# Antibody variants against Variovorax glutathione peroxidase

The target is glutathione peroxidase from Variovorax: MTEETTRPPLPDHLSTDARSPHHVAAVFEFPIGIRFNGKERLDVEEYCISEGWIKVPAGKAVDRKGYPLLLKLKGTVEAYYR

The starting Fv, with heavy (HC) and light (LC) chains each numbered sequentially: VH: QVQLQESGPGLVKPSETLSLTCTVSGFSSDDYNIHWVRQAPGKGLEWLGVIYHDESTTYNTPFTSRLTISVDTSKNQFSLKLSSVTAADTAVYYCARQSYTQFAHWGQGTLVTVSS VL: EIVLTQSPDFQSVTPKEKVTITCRASQLVGSRLHWYQQKPDQSPKLLIKHALSLQSGIPSRFSGSGSGTDFTLTINSLEAEDAATYYCQQGFTITRTFGQGTKLEIK

Predicted structure:
Amino acid sequence: MTEETTRPPLPDHLSTDARSPHHVAAVFEFPIGIRFNGKERLDVEEYCISEGWIKVPAGKAVDRKGYPLLLKLKGTVEAYYR
Amino acid sequence: QVQLQESGPGLVKPSETLSLTCTVSGFSSDDYNIHWVRQAPGKGLEWLGVIYHDESTTYNTPFTSRLTISVDTSKNQFSLKLSSVTAADTAVYYCARQSYTQFAHWGQGTLVTVSS
Amino acid sequence: EIVLTQSPDFQSVTPKEKVTITCRASQLVGSRLHWYQQKPDQSPKLLIKHALSLQSGIPSRFSGSGSGTDFTLTINSLEAEDAATYYCQQGFTITRTFGQGTKLEIK
């Protein structure tokens, strides 16, 4: 049988953080793109299409464990494979 | 299992064209972006360019006039051609499959020496 | 172009010690910073992806930290097989760049 190279559907809610319940490892085998309010963003760490938001780093800020502090930005989100 | 393997001549004369092939298996060549990276002996890694799943390409600025990356999807083979080579192009050449923005799968690399 | 500067260039270390390698980006790269291990005559091997996430099959003594421009790879309790050159790589721009490398040797 041909192996698992078919691109899985991008979920409504996705996080790059492997500890998040919204982390879907299979999609991170492919190049993911995000448009926010019609413009491509390269800094998105988490999105939710149905709720209409993205989370992006708040500059250089990290918590004590080294995880980035994130800002939530509300708007129209489109996720796609590049 | 995902595999990438580079092949080509080990020796290329100055001013000629270096030509390499990356043969892939365990995935479809039209579903993934493939990058080429090289490493001169004793030196670091240098990104050369990418071919996207739609066959469009982007090359690192110093190579835009000399580099061509292409694919033959019927053979699951990617090709790199670098024209007008000099000794500075002596390196191990790798092909690598893009995951998100990182490279989890690399070929073994092939050394190309540019020498008279 | 985003320049990645690693520190140190070279370190000689004793087994079981903690090793810290840093990578500083000339611009913000968010979490799109990845770490590779390369042994002589081998291709690079992905260790840490997305600044913090351990790649499958990599021992838990490896960890990553940082965000934005300042990143660290840590090896807790170094093993002899960890002697290698380590590279950071940014994936923020289409043009990928790598750090200059950090060579670790075992005393």
């Amino acid at each position: 049988m041909t192996e698992e190279t078919t691109r899985p559907p991008l979920p409504d809610h996705l996080s790059t953080d492997a500890r998040s319940p919204h982390h879907v490892a299979a999609v991170f085998e492919f190049p993911i793109g995000i448009r926010f309010n019609g413009k491509e963003r390269l800094d998105v760490e988490e999105y939710c299409i149905s709720e209409g938001w993205i989370k992006v780093p708040a500059g250089k800020a990290v918590d004590r464990k080294g995880y980035p502090l994130l800002l939530k930005l509300k708007g129209t989100v489109e996720a796609y494979y590049r | 299992q995902v595999q990438l393997q580079e092949s080509g001549p080990g020796l290329v004369k100055p001013s000629e064209t270096l030509s390499l092939t990356c043969t892939v298996s365990g995935f479809s060549s039209d579903d993934y972006n493939i990058h080429w990276v090289r490493q001169a002996p004793g030196k670091g890694l240098e990104w050369l360019g990418v071919i996207y799943h739609d066959e469009s390409t982007t090359y690192n600025t110093p190579f835009t006039s000399r580099l061509t990356i292409s694919v033959d999807t019927s053979k699951n083979q990617f090709s790199l051609k670098l024209s007008s080579v000099t000794a500075a192009d002596t390196a191990v050449y790798y092909c690598a499959r893009q995951s998100y923005t990182q490279f989890a799968h690399w070929g073994q690399g092939t050394l190309v020496t540019v020498s008279s | 172009e985003i320049v990645l500067t690693q520190s140190p260039d070279f370190q000689s270390v004793t087994p079981k010690e903690k090793v810290t390698i840093t990578c500083r980006a000339s611009q913000l790269v968010g979490s799109r910073l990845h770490w590779y291990q390369q042994k002589p005559d081998q291709s690079p091997k992905l260790l840490i992806k997305h600044a913090l996430s351990l790649q499958s099959g990599i021992p838990s003594r490896f960890s990553g930290s940082g965000s934005g421009t300042d990143f660290t790879l840590t090896i807790n309790s170094l093993e002899a097989e960890d002697a290698a050159t380590y590279y950071c790589q940014q994936g923020f721009t289409i043009t990928r760049t790598f750090g200059q490398g950090t060579k670790l040797e075992i005393k």

All structures and effects described here come from computational prediction and may not reflect real binding.

## Round 1: HC H105P

Following HC H105P, the target is predicted to be bound about as well as by the starting design, our first template (the best design so far). This CDR-H3 histidine only grazes target E29, and proline makes no lasting contact. New contacts elsewhere, including HC R97 bonding to the target E29 backbone, bring no clear benefit, so the template stands.

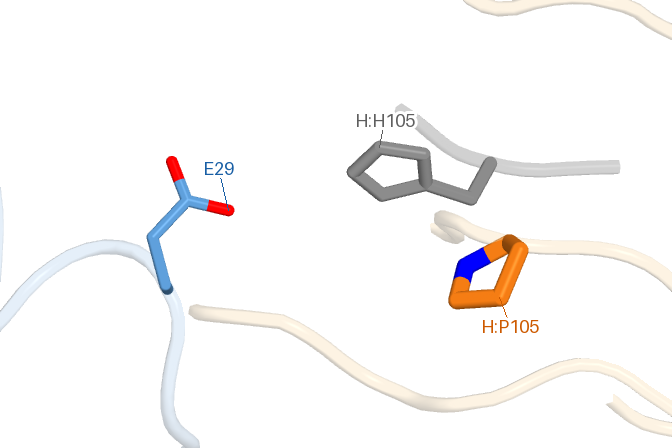
HC H105P beside target E29, with the old side chain gray, the new one orange and the target blue. In every panel, a dashed line is a polar contact in that particular model; only those that persist from model to model count as bonds in the text.

## Round 2: HC S99W

HC S99W yields a binder expected to grip the target less firmly than the template. The CDR-H3 serine rests against target E29, whereas the tryptophan variant cannot be placed reliably. The large ring may lack room, and serine stays.

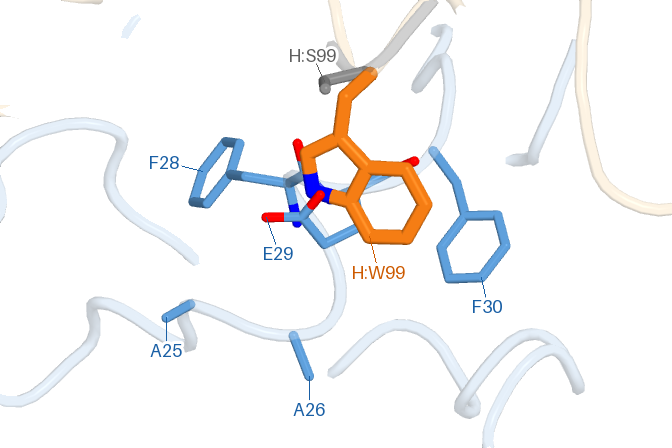
HC S99W laid onto the template's pose, near target A25, A26, F28, E29 and F30.

## Round 3: LC G30S

Taken on its own, LC G30S appears to favor predicted binding greatly. In CDR-L1, glycine brushes target E45 and P57. Serine also brushes target P68, while LC R32 stops leaning on target D43. These small changes hardly explain so large a gain. The variant becomes the template.

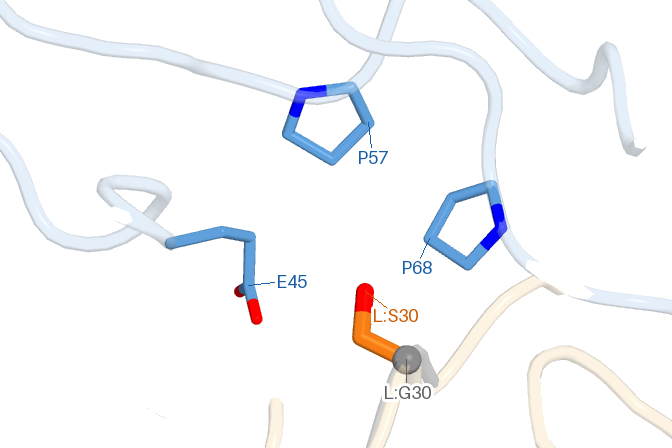
LC G30S near target E45, P57 and P68, with the old binder laid onto the new pose.

## Round 4: HC S99D

With HC S99D introduced, computed affinity falls sharply. Serine's contact with target E29 gives way to a complex with no dependable pose. Aspartate plausibly adds both bulk and charge repulsion beside that glutamate, and the edit is dropped.

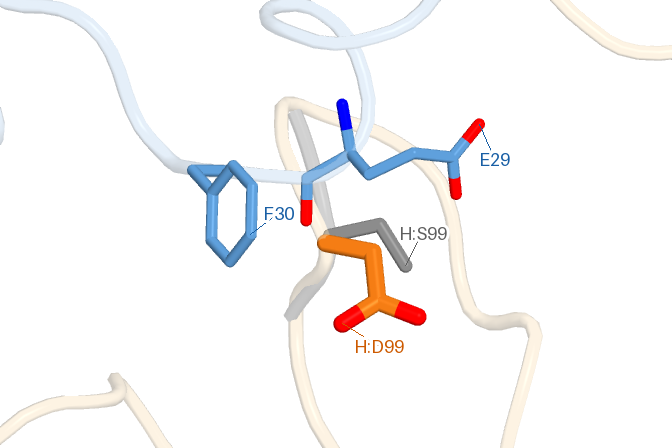
HC S99D laid onto the template's pose, beside target E29 and F30.

## Round 5: HC Y100V

Of the template and the HC Y100V variant, the better predicted binder is the template, by far. The CDR-H3 tyrosine lies against target F28 and I32, a hydrophobic patch spanning helix and strand. Valine gives no trustworthy pose, perhaps because it is too short to cover this surface.

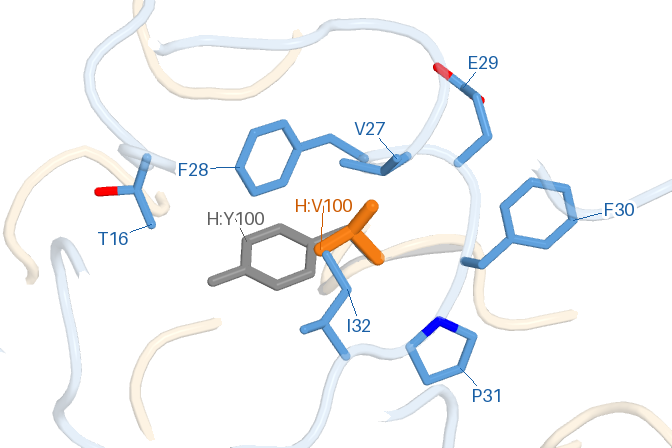
HC Y100V laid onto the template's pose, near target T16 and V27 through I32.

## Round 6: HC S99G

Following HC S99G, the target is expected to be bound better than by the template. Serine's packing against target E29 becomes light contact along target E29, F30 and P31, and HC R97 gains a salt bridge to target E4. Together with tryptophan and aspartate, this suggests that the loop settles best without a side chain here. Glycine is carried forward.

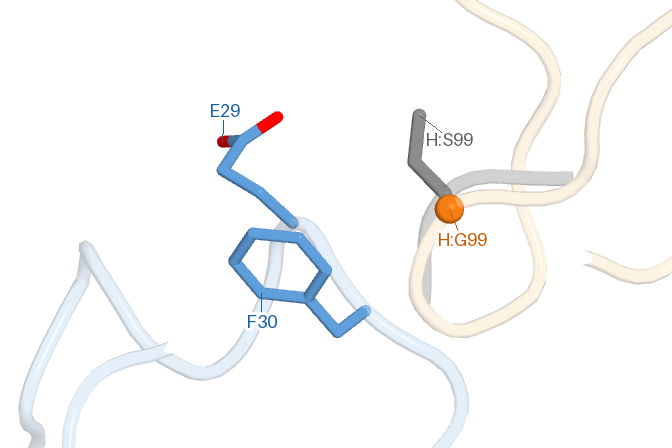
HC S99G beside target E29 and F30.

## Round 7: LC S30G

LC S30G yields a binder modelled to grip far less firmly. In the current template, serine hydrogen-bonds to target E45, whereas glycine merely skims target P57. LC L28 also loses its packing against target P57 and P68, and gains elsewhere do not compensate. The hydroxyl probably helps position CDR-L1, and serine is retained.

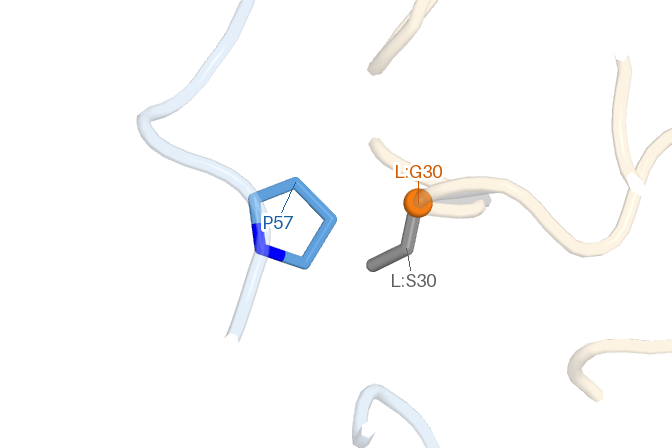
LC S30G near target P57, with the old binder laid onto the new pose.

## Round 8: LC S31N

By itself, LC S31N appears to favor binding in the prediction. Serine only grazes target T16 and E45, but asparagine hydrogen-bonds to the target T16 backbone. The amide's longer reach seems to outweigh losing the HC R97 bridge to target E4 and the LC R32 bond to the target L42 backbone. The edit joins the template.

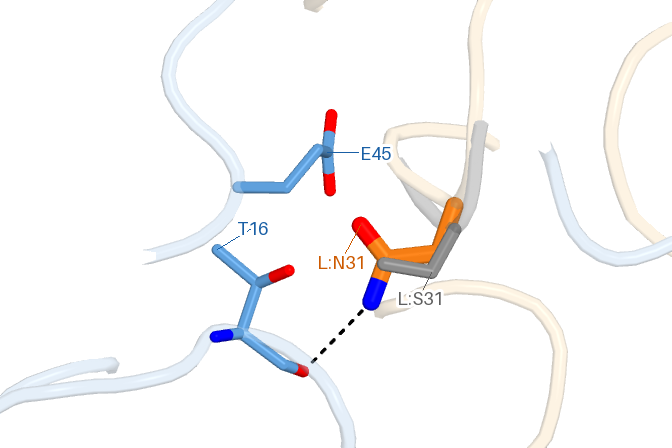
LC S31N beside target T16 and E45.

## Round 9: LC R32H

With LC R32H introduced, predicted affinity holds about steady. The CDR-L1 arginine forms a salt bridge with target E45 and bonds to the target V44 backbone; histidine bonds to the target L42 backbone instead. The pose shifts, trading contacts at target R82 and P57 for CDR-H3 contacts at target F28, E29 and P31. These changes may roughly cancel, and the template keeps arginine.

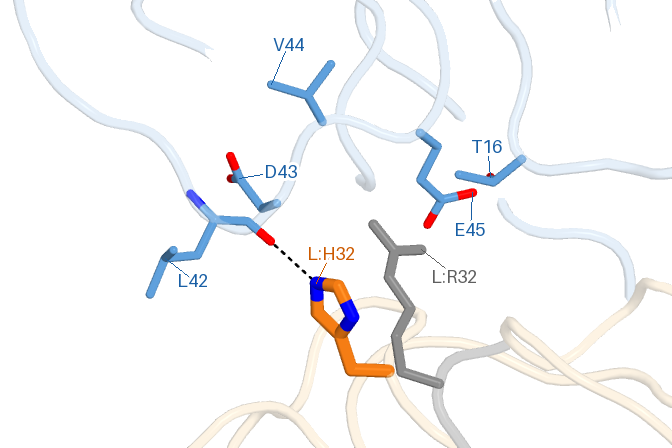
LC R32H near target T16 and L42 through E45.

## Round 10: LC L28Y

Between the template and the LC L28Y variant, the template is the better computed binder. Leucine sits against target P57, and tyrosine reaches target P68 as well, but LC S67 loses its hydrogen bond to the target G66 backbone. Extra packing may not repay disturbing a neighboring contact, and leucine stays.

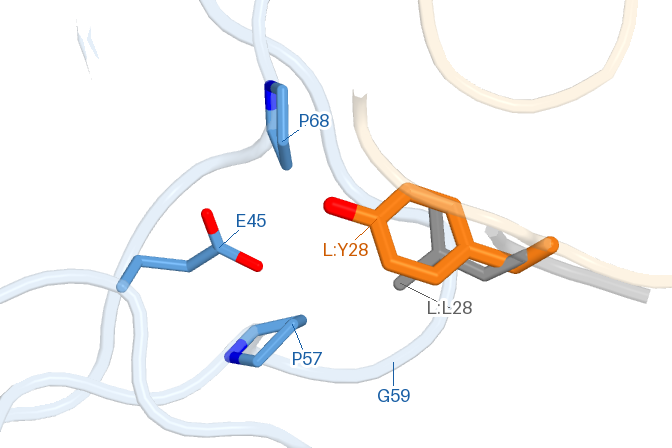
LC L28Y near target E45, P57, G59 and P68.

## Round 11: HC D31A

Following HC D31A, the target is predicted to be bound about as well as before. This CDR-H1 position hydrogen-bonds to target R7 through its own backbone, which alanine does too. The side chain therefore seems dispensable, though the template is unchanged.

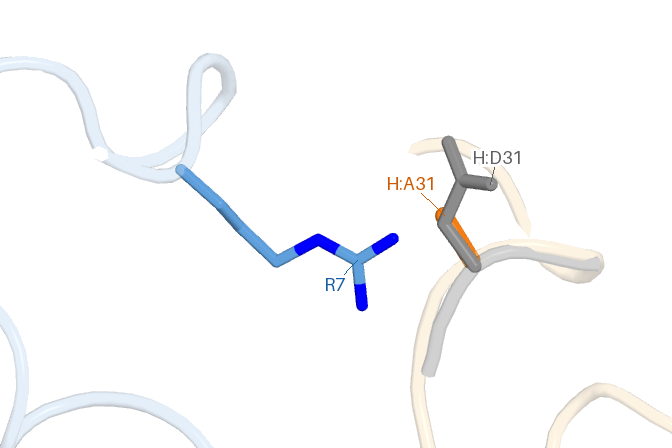
HC D31A beside target R7.

## Round 12: LC N31L

LC N31L yields a binder expected to hold the target less firmly. Leucine resembles asparagine in size, but its side chain cannot hydrogen-bond to the target T16 backbone and finds no stable contact. The pose moves, and HC N33 and LC I94 lose contacts with target R82 and L42, respectively. Polarity probably matters alongside reach, and asparagine remains.

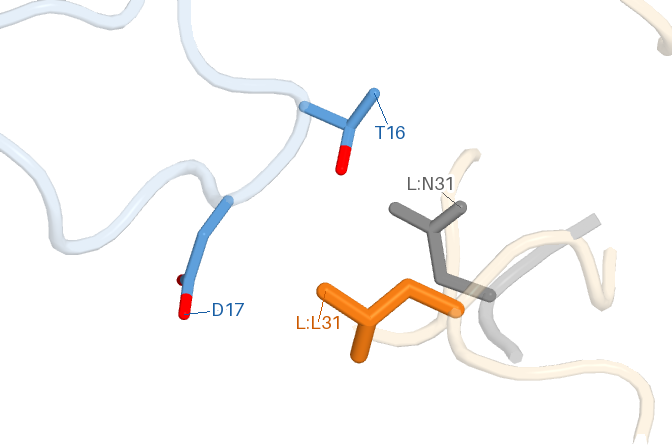
LC N31L near target T16 and D17.

## Round 13: LC R32Q

Taken alone, LC R32Q appears to disfavor modelled binding and is set aside. Glutamine loses arginine's bonds to target V44 and E45 without replacing them. The pose shifts, with the same exchanges elsewhere as for histidine. Since histidine keeps a backbone bond to this target loop and is tolerated, such a bond may matter more than positive charge.

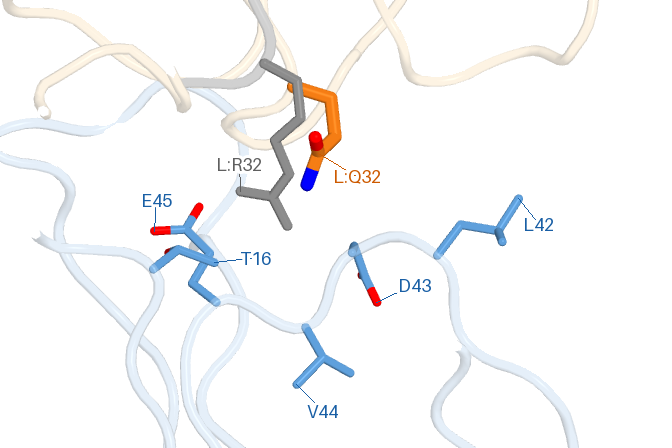
LC R32Q near target T16 and L42 through E45.

## Round 14: HC Y100I

With HC Y100I introduced, predicted affinity drops steeply. Where tyrosine covers target F28 and I32, isoleucine gives no reliable pose. As with valine, hydrophobicity alone seems insufficient, and the patch may need a long, flat side chain. Tyrosine stays.

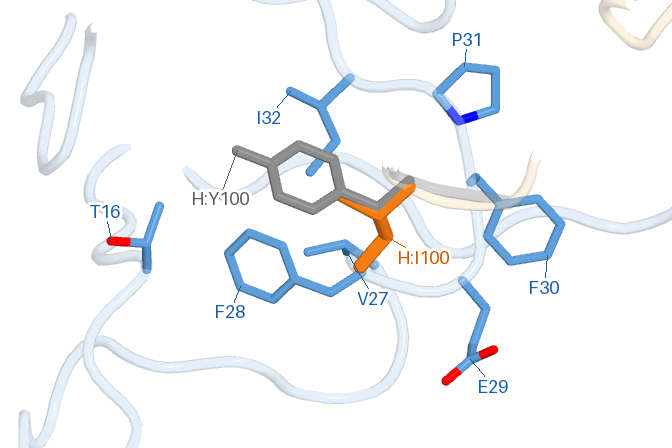
HC Y100I laid onto the template's pose, near target T16 and V27 through I32.

## Round 15: HC Y52N

Of the template and the HC Y52N variant, neither is clearly the better predicted binder. The CDR-H2 tyrosine lies against target R82 and hydrogen-bonds to it, while asparagine has no persistent partner. The shifted pose loses further contacts at target R82 and P57 but adds CDR-H3 contacts at target F28, E29 and P31, which may compensate. The template stands.

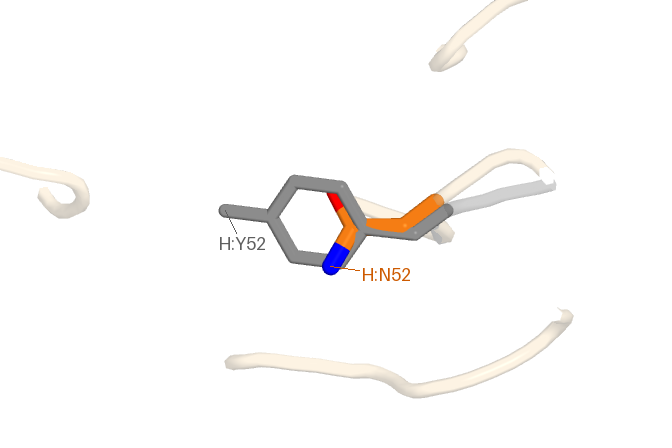
HC Y52N, with the old binder laid onto the new pose and no target residue close enough to draw.

## Round 16: HC Q102M

Following HC Q102M, the target is expected to be bound less well. The CDR-H3 glutamine hydrogen-bonds to the target F28 backbone, whereas methionine only brushes that residue. The pose shifts, exchanging bonds at target R82 and G66 for others at target T16 and L42. The amide likely helps anchor the loop, and it is kept.

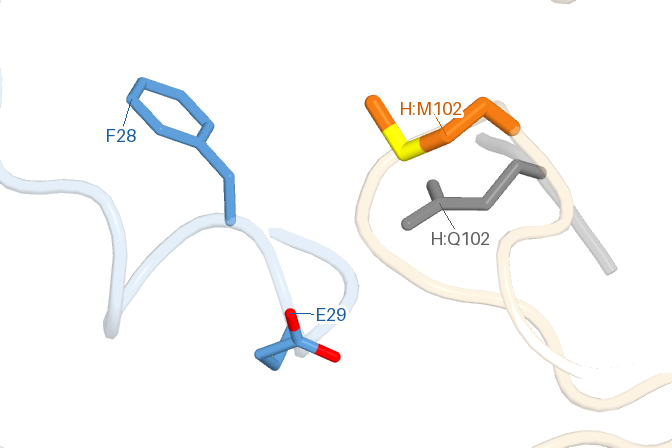
HC Q102M beside target F28 and E29.

## Round 17: HC N33R

HC N33R yields a binder predicted to grip far less firmly. Arginine preserves asparagine's bond to the target R82 backbone and adds packing against target P31 and R82, while HC D31 loses its bond to target R7. The contacts do not readily explain so large a loss, though bulk or positive charge beside target R82 could contribute. Asparagine is retained.

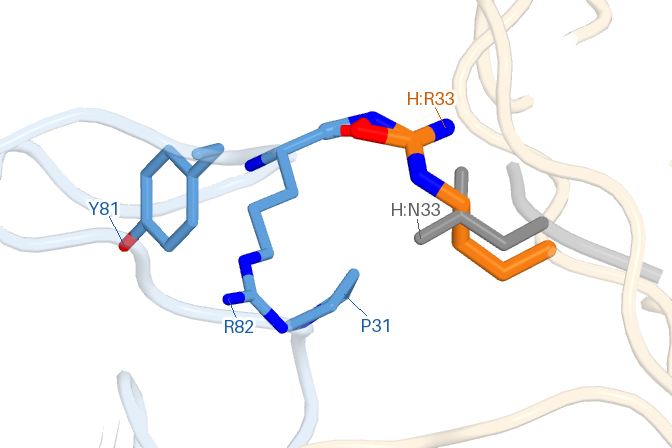
HC N33R near target P31, Y81 and R82.

## The design with HC S99G, LC G30S and LC S31N

The best design in the series carries these three edits and is predicted to bind far better than the start.

Its sequence is: VH: QVQLQESGPGLVKPSETLSLTCTVSGFSSDDYNIHWVRQAPGKGLEWLGVIYHDESTTYNTPFTSRLTISVDTSKNQFSLKLSSVTAADTAVYYCARQGYTQFAHWGQGTLVTVSS VL: EIVLTQSPDFQSVTPKEKVTITCRASQLVSNRLHWYQQKPDQSPKLLIKHALSLQSGIPSRFSGSGSGTDFTLTINSLEAEDAATYYCQQGFTITRTFGQGTKLEIK

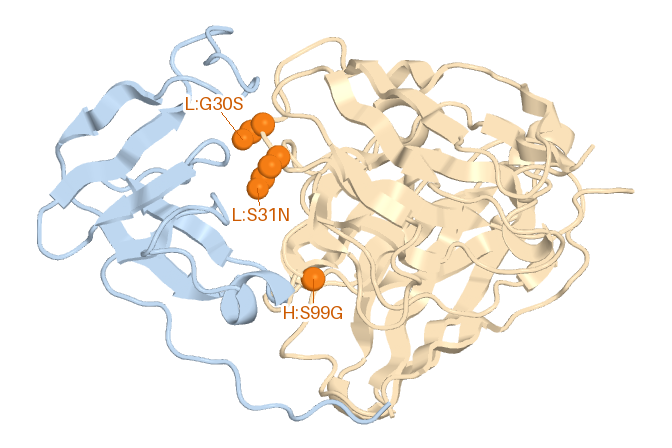
The final complex, with the target pale blue, the binder pale orange and side chains that differ from the start as orange spheres.

## What this target wants from a binder

In CDR-H3, the predictions favor tyrosine at HC 100 against target F28 and I32, an amide at HC 102 for the target F28 backbone, and glycine at HC 99. In CDR-L1, they favor hydrogen-bonding side chains: serine at LC 30 for target E45, asparagine at LC 31 for the target T16 backbone, and arginine or histidine at LC 32 for the backbone of target L42 through V44. Leucine at LC 28 suits target P57, and asparagine at HC 33 suits target R82. HC 31, 52 and 105 each tolerate the one replacement tried.

The same predictions argue against bulk or negative charge at HC 99, valine or isoleucine at HC 100, arginine at HC 33 and tyrosine at LC 28. They also disfavor edits that leave HC 102 or LC 30, 31 or 32 without a hydrogen bond to the target.